Student: Which surface of the target, steroid delta-isomerase from Actinomycetes, does this 83-residue minibinder cover?

The target sequence is: MTHTAEITRDIAVSAVTRYLEAIARASSSAEIAALYADGATLEDPVGSDPVRGRDAIAEFFGPLTQARRETELLGFRHSGSAAAFHFRVRTYTPDGVVEIEPFDVMTFTAEGLITSAKAYWSPDDVRIV

The starting binder is: SREYAERVMELAREIFARRRKRIKKEGKYDDATLEIDFDDEGKYNIKVEFYKGDDVLEVKQTKKSPFQVIQFLALEVPAISSQ

Backbone model:
């Protein structure tokens, strides 16, 4: 069996909330990676090579945690062990704000750790303001 | 696909163009250039050279995945004024 058990909506909401708060405020990428289950996968954006495991996920998010960021949840759905959500990330750089509004689909363990994450966005969805 | 890669590289050039203006404005370097290509391994090869006159004073070179291209050019290419 390769799939997680169903989770409650409250668990899914809490997990997504923790994720968005970590993206916005974590002081290290290890804090973000800790939200993932052992052996979790990340495909961001979908179509790119998957990132597997907490160490690789921490490396993936490393540079992000060195910039000021803001997140906002824009839409949310829960089904089974999964959540699909739409959110905004703003990353403040010396030359402007990079803004992306991805759709993510995540699956979770019963405890709310992320087992898989897929982020849907393309270069056409990126704004530099 | 190759079309997707071209779109990533177009975005990279846009991010770099904004950074390049600040590099020149701040004065340690007269200019900087970006070379970016997509290889058979599905990675983006990025080279940024920083110039004073005809002299190359600094080179940053790396191989990145799509998300990391954005991160590198927006966040990791140092502002010339940091010197």
């Amino acid at each position: 069996m390769t799939h997680t058990a169903e989770i409650t909506r409250d668990i899914a909401v809490s997990a997504v909330t923790r994720y968005l708060e970590a993206i916005a405020r974590a002081s290290s990428s290890a804090e973000i990676a800790a939200l993932y289950a052992d052996g979790a996968t990340l495909e961001d954006p979908v179509g790119s090579d998957p990132v597997r495991g907490r160490d690789a996920i921490a490396e993936f998010f490393g540079p992000l945690t060195q910039a000021r960021r803001e997140t906002e949840l824009l839409g949310f759905r829960h089904s089974g062990s999964a959540a699909a959500f739409h959110f905004r990330v703003r990353t403040y750089t010396p030359d402007g704000v990079v803004e992306i509004e991805p759709f993510d689909v995540m699956t979770f363990t019963a405890e709310g750790l992320i087992t898989s994450a897929k982020a849907y966005w393309s270069p056409d969805d990126v704004r530099i303001v | 696909s190759r079309e997707y890669a071209e779109r990533v590289m177009e975005l990279a050039r846009e991010i770099f163009a904004r950074r390049r203006k600040r590099i020149k404005k701040e004065g340690k370097y007269d200019d900087a250039t970006l070379e970016i290509d997509f290889d058979d391994e599905g990675k983006y090869n990025i080279k940024v050279e920083f110039y004073k006159g005809d002299d190359v004073l600094e080179v940053k070179q790396t191989k990145k995945s799509p998300f990391q291209v954005i991160q590198f050019l927006a966040l990791e290419v140092p502002a010339i004024s940091s010197q």

Tutor: Its first helix lies along target Pro123, Val126 and Ile128, a nonpolar strip flanked by Asp124 and Asp95. Its second covers target Phe60, Pro63, Thr91, Thr93 and Trp121. The structures and every effect on binding discussed here come from computation, not measurement.

Student: Taking that binder as the baseline, what does E14W+Q71D do? Its Glu14 rests on target Ile128, and its Gln71 on target Pro63.

Tutor: Predicted affinity falls. The variant cannot be placed reliably on the target, so its contacts are unknown, and neither mutation can be blamed alone.

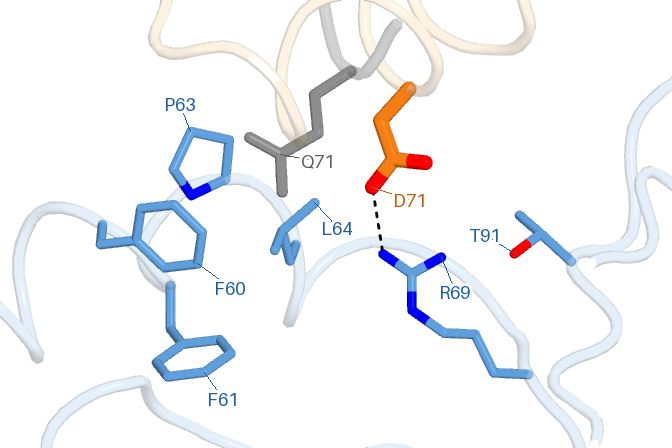
Q71D near target Phe60, Pro63 and Leu64, with the old side chain gray, the new one orange and target residues blue. These views use one predicted model apiece and draw its polar contacts as dashes; the discussion ignores those that don't recur across predictions.

Student: Binder Ile15 also touches target Ile128. What about I15W?

Tutor: It is expected to be a weaker binder, and its placement is uncertain. The bulky indole may not fit where isoleucine sits.

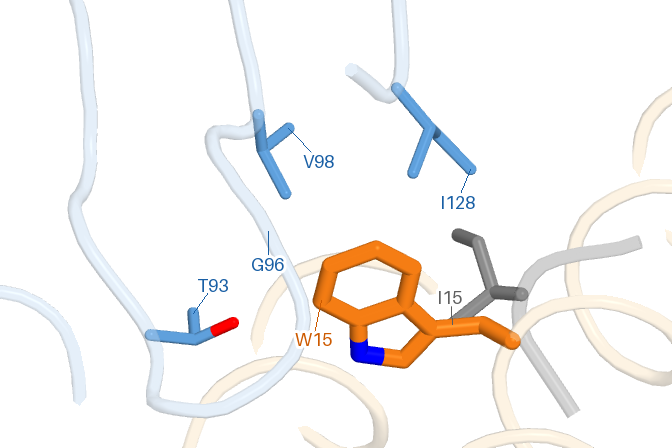
I15W beside target Val98 and Ile128.

Student: And L11Y+I15V, which also replaces the leucine lying against target Pro123 and Val126?

Tutor: The pair underperforms in silico, again without a trustworthy complex. Enlarging one nonpolar side chain while shortening its neighbor could spoil the first helix's fit.

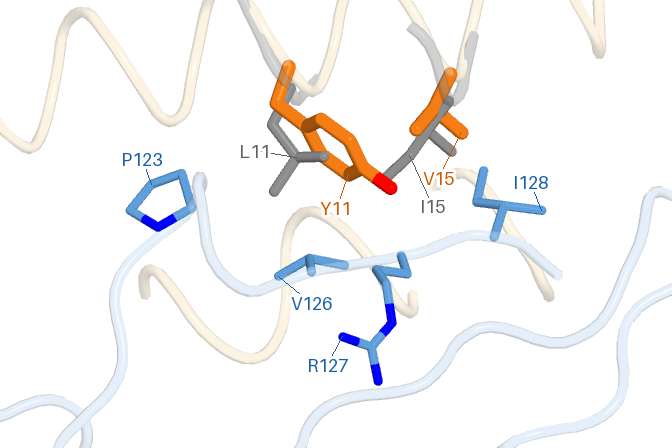
L11Y+I15V with target Pro123, Val126 and Ile128.

Student: Farther along that helix, Arg18 leans on target Ile128. How does R18N fare?

Tutor: Computed binding is about the same, so the baseline stays. Asparagine only grazes target Asp95 and Ile128, suggesting that arginine's packing is dispensable in this design.

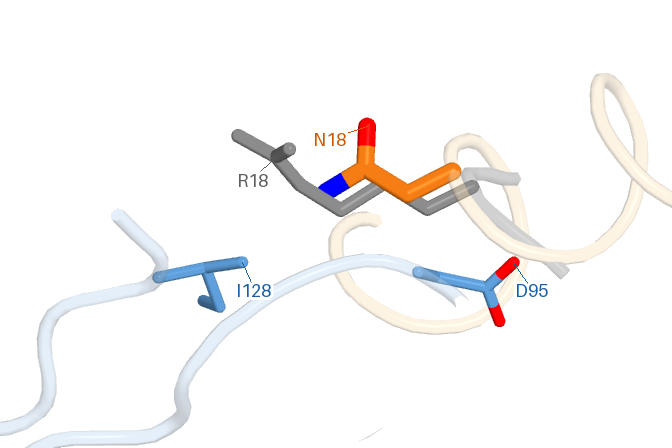
R18N near target Asp95 and Ile128.

Student: Binder Arg7 touches target Pro123 and forms a salt bridge with Asp124. What happens with R7K?

Tutor: Predicted affinity rises sharply, and this becomes the baseline. Lysine keeps both interactions, while binder Leu75 gains target Pro63 and binder Arg22 stops packing against target Pro94. These modest shifts don't explain so large a gain.

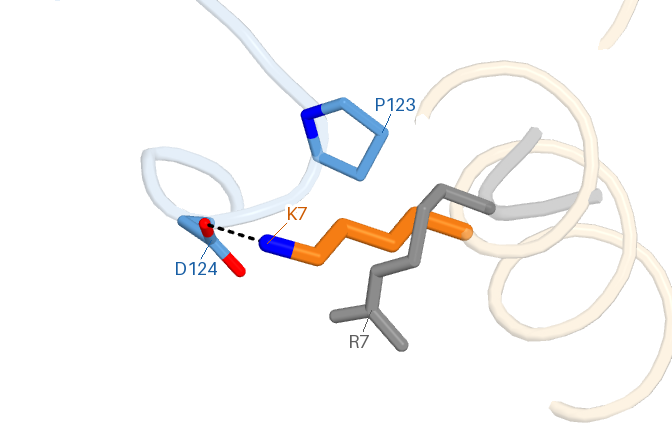
R7K beside target Pro123 and Asp124.

Student: What about S65T, in the loop before the second helix? The serine just brushes target Asp44, Ser48 and Phe60.

Tutor: It scores level with the baseline and isn't kept. Threonine settles against target Ser48, but its extra methyl group seems to add little.

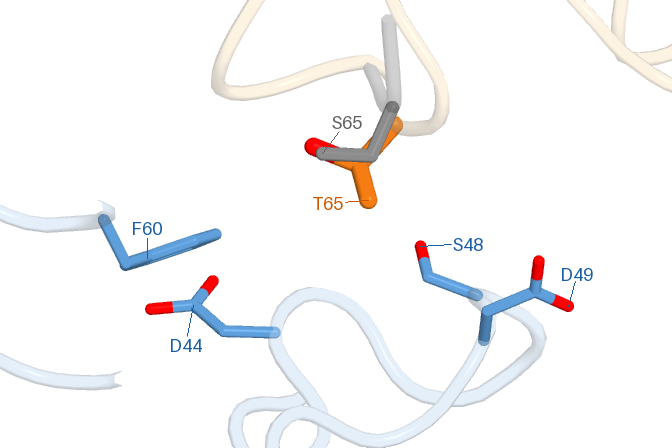
S65T among target Asp44, Ser48 and Phe60.

Student: In the second helix, Glu76 contacts target Pro63. What does E76I do?

Tutor: Computed binding goes down steeply. Isoleucine finds no lasting contact, binder Gln71 and Leu75 also lose Pro63, and binder Arg18 loses a hydrogen bond to the target's Ile128 backbone. The glutamate may help seat the helix.

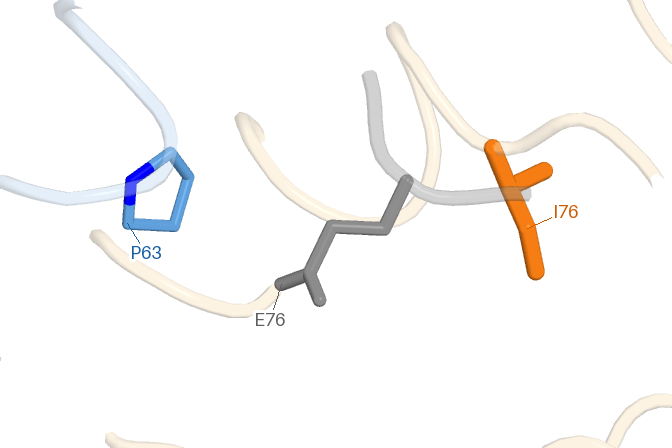
E76I next to target Pro63.

Student: And Q71V? In this baseline, binder Gln71 hydrogen-bonds to the backbone of target Phe60 and touches Pro63.

Tutor: That variant scores far below the baseline. Valine still meets Pro63, but its side chain cannot hydrogen-bond, and binder Gln68 and Leu75 slip off target Phe60 and Pro63, respectively. Glutamine's amide probably acts as an anchor.

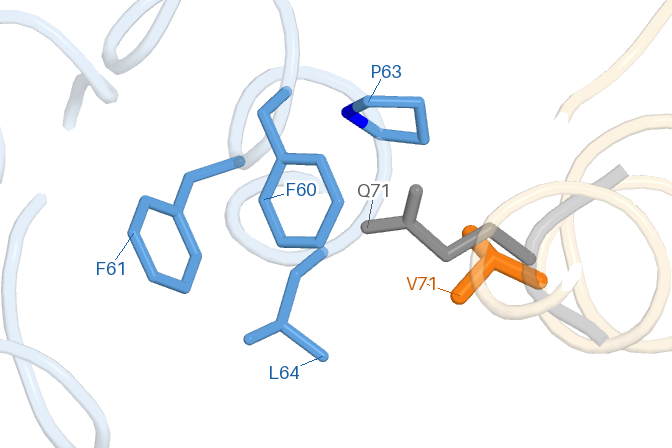
Q71V with target Phe60 and Pro63.

Student: Binder Arg19 forms a salt bridge with target Asp95, and binder Gln68 lies against target Phe60. How about R19K+Q68Y?

Tutor: Predicted affinity falls. Both replacements keep those interactions, though among other shifts binder Leu75 loses target Thr93. The contacts single out neither mutation.

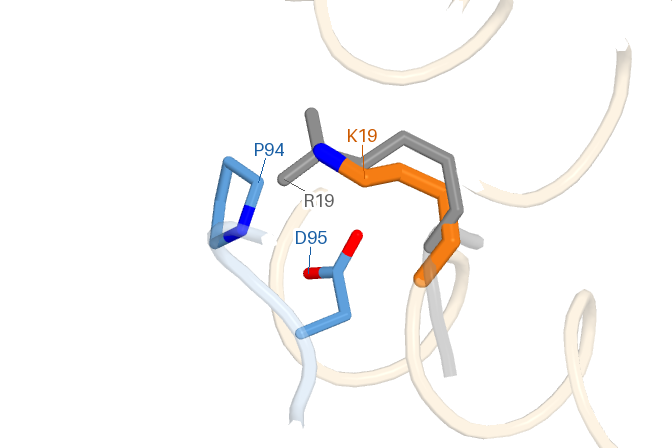
R19K near target Pro94 and Asp95.

Student: What of S65T+A79K? Binder Ser65 skims the target, and Ala79, in the second helix, has no stable partner.

Tutor: This pair outperforms the baseline in silico and replaces it. Thr65 meets target Ser48, and Lys79 hydrogen-bonds to target Gln66. Since S65T alone changes little, the likely contributor is lysine, reaching a polar partner that alanine cannot.

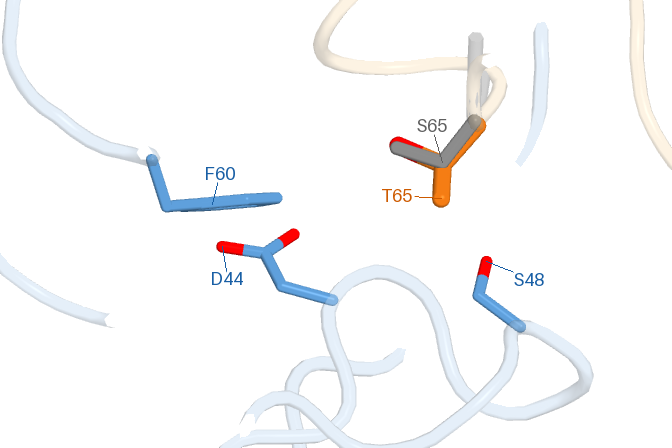
S65T beside target Asp44, Ser48 and Phe60.

Student: How does K60I+Q68E do? Binder Lys60, on the third strand, makes no persistent contact, while Gln68 touches target Phe60.

Tutor: Predicted affinity hardly moves, and the baseline stands. Ile60 doesn't engage the target either, and Glu68 still rests on Phe60, perhaps because glutamate is shaped much like glutamine.

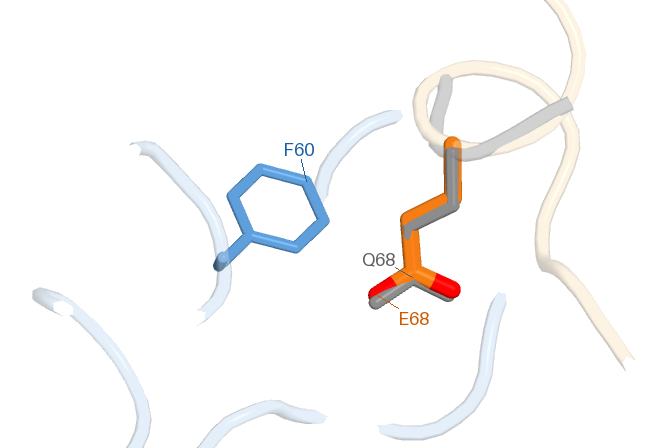
Q68E against target Phe60.

Student: Binder Arg22 now hydrogen-bonds to the backbone of target Pro94. What about R22N?

Tutor: It is expected to bind about equally well and isn't adopted. Asparagine bonds to target Asp95 instead, so one polar contact may substitute for another.

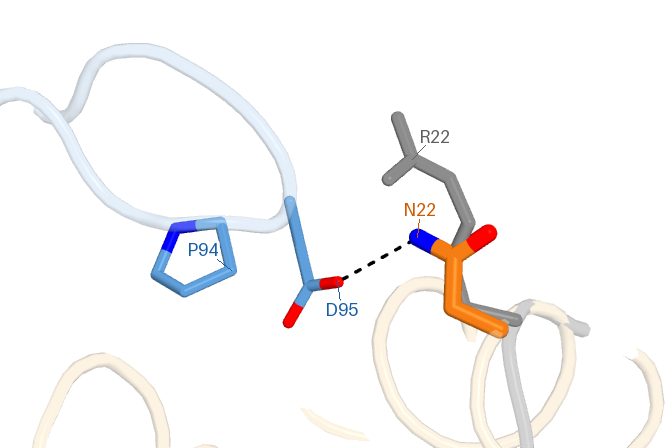
R22N with target Pro94 and Asp95.

Student: And L75K? That second-helix leucine sits against target Pro63, Thr91 and Thr93.

Tutor: This is expected to be a much weaker binder. Lysine touches target Leu64, Ala67 and Thr91 and bonds to the Leu64 backbone, but binder Gln71 loses its bond to target Phe60. Tucking a charge into this largely nonpolar patch probably costs more than the new bond returns.

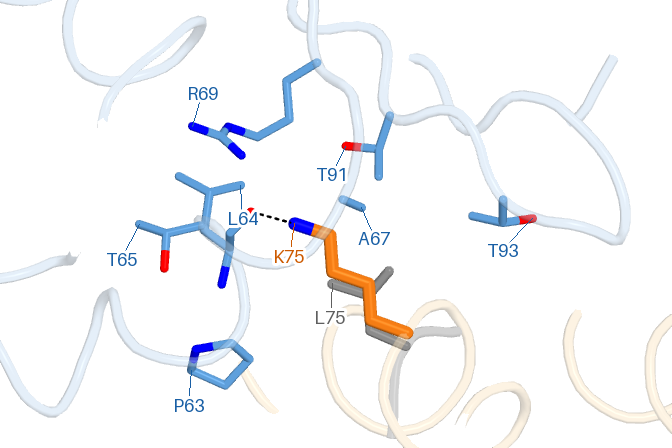
L75K among target Pro63, Leu64, Ala67, Thr91 and Thr93.

Student: What happens with K7R+Q68E? Binder Lys7 touches target Pro123 and pairs with Asp124, and binder Gln68 contacts target Phe60.

Tutor: Computed binding is essentially unchanged, so the baseline remains. Arginine keeps the salt bridge, and glutamate keeps Phe60. Because Q68E also looks neutral alongside K60I, lysine's earlier advantage may depend on context rather than reflect a general preference.

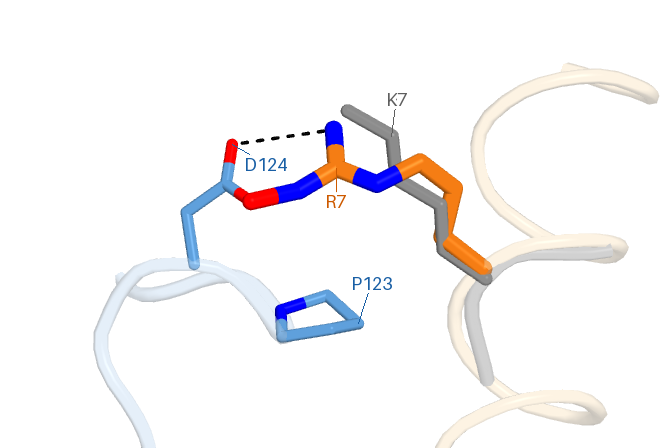
K7R beside target Pro123 and Asp124.

Student: How about R19T+L75F, replacing the arginine paired with target Asp95 and the leucine on target Pro63, Thr91 and Thr93?

Tutor: It scores below the baseline. Thr19 hydrogen-bonds to Asp95 without a charge pair, and Phe75 trades target Pro63 for Leu64. A salt bridge from binder Lys43 to target Asp49 also disappears. Lost charge pairing or the larger ring could be responsible.

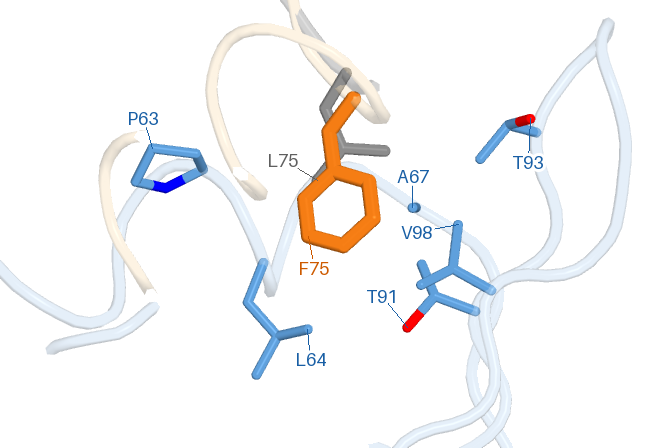
L75F with target Pro63, Leu64, Thr91 and Thr93.

Student: R19Y+P66Y changes that same arginine and the proline opening the second helix, which touches target Pro45. What follows?

Tutor: Predicted affinity falls a long way. Tyr66 adds target Trp121, Ser122 and Pro123 and bonds to the Trp121 backbone, while binder Tyr4 loses its own bond there. Tyr19 touches target Asp95, but the salt bridges from binder positions 19 and 43 are gone. The new contacts may displace more useful ones.

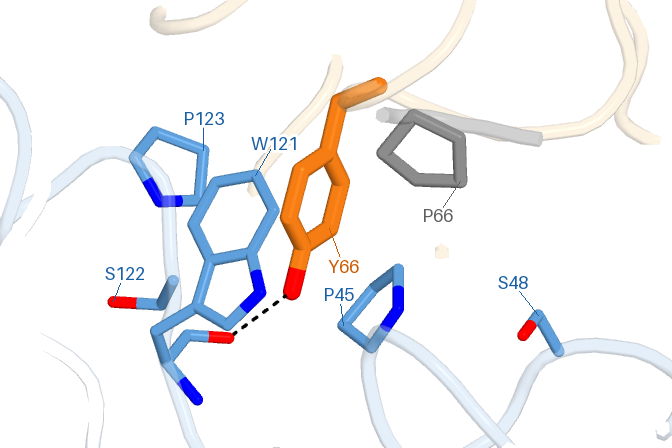
P66Y near target Pro45, Trp121, Ser122 and Pro123.

Student: And I15L+R22G, where the isoleucine meets target Ile128 and the arginine bonds to target Pro94?

Tutor: It performs much like the baseline in silico and isn't carried forward. Leucine keeps Ile128, glycine makes no lasting contact, and binder Tyr4 loses its bond to target Trp121. That suggests neither this bond nor Arg22 is essential.

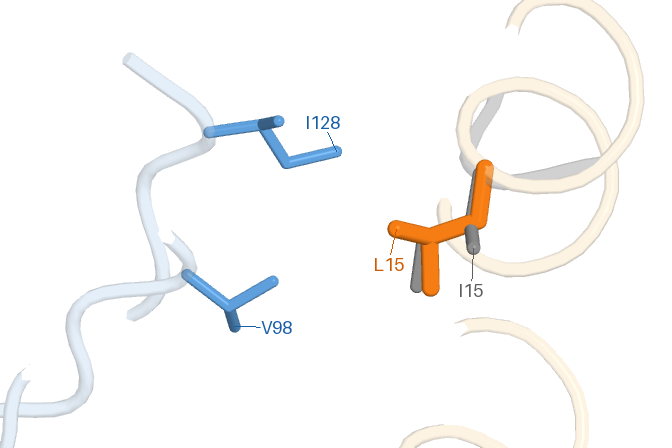
I15L beside target Val98 and Ile128.

Student: Binder Val8 and Leu11 both touch target Pro123, and Leu11 also reaches target Val126. What does V8E+L11I do?

Tutor: Computed binding goes down greatly. Both replacements keep those partners, but binder Tyr4, Lys43 and Thr65 each lose an interaction. A carboxylate against proline may be unfavorable, or isoleucine's branching may shift the helix; the two effects can't be separated.

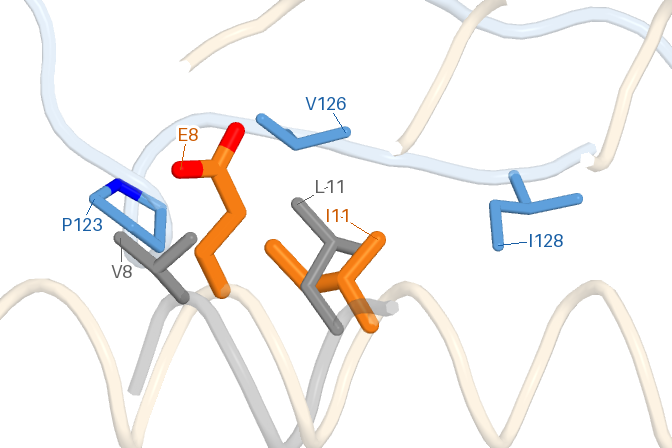
V8E+L11I with target Pro123, Val126 and Ile128.

Student: What about E14Q+R18I? Both original residues touch target Ile128, and Arg18 now bonds to the backbones of target Asp95 and Ile128.

Tutor: The variant underperforms badly in silico. Gln14 only brushes Ile128, and Ile18 touches Asp95 and Ile128 without hydrogen bonds. Those losses may matter, but R18N is tolerated in the starting design, so arginine itself may not be required.

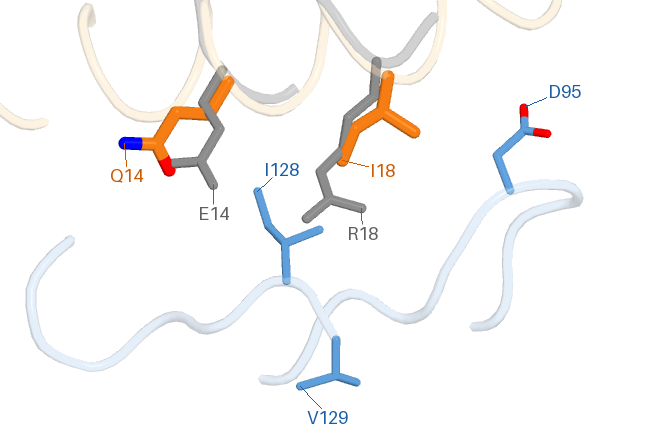
E14Q+R18I near target Asp95, Ile128 and Val129.

Student: Which design comes out best overall?

Tutor: The one carrying R7K+S65T+A79K. It is expected to be a much stronger binder than the starting design, and its interface is predicted with confidence.

Its sequence is: SREYAEKVMELAREIFARRRKRIKKEGKYDDATLEIDFDDEGKYNIKVEFYKGDDVLEVKQTKKTPFQVIQFLALEVPKISSQ

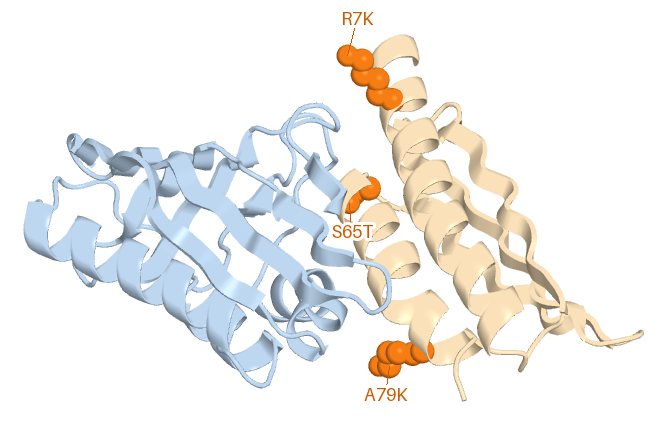
The final complex, with the target pale blue, the binder pale orange and the R7K+S65T+A79K side chains as orange spheres.

Student: So what does this target want from a binder?

Tutor: The predictions favor snug nonpolar packing bordered by polar contacts. On the first helix, that means medium-sized aliphatic residues at 8, 11 and 15 against target Pro123, Val126 and Ile128, with positive charges at 7 and 19 facing target Asp124 and Asp95.

On the second helix, Phe67 and Ile70 cover target Trp121, though neither is varied. The predictions favor keeping binder Gln71 for its bond to target Phe60, keeping Leu75 and Glu76 around target Pro63, and probably adding Lys79 to reach target Gln66. Binder positions 22 and 65 tolerate the changes tried, and 68 accepts glutamate.

They disfavor tryptophan at binder position 15, lysine at 75, and branched nonpolar residues at 71 or 76. Less certainly, since the mutations come in pairs, they argue against a negative charge at 8, a large ring at 66 and a nonpolar residue at 18. An added contact seems to help most when it leaves the existing ones in place.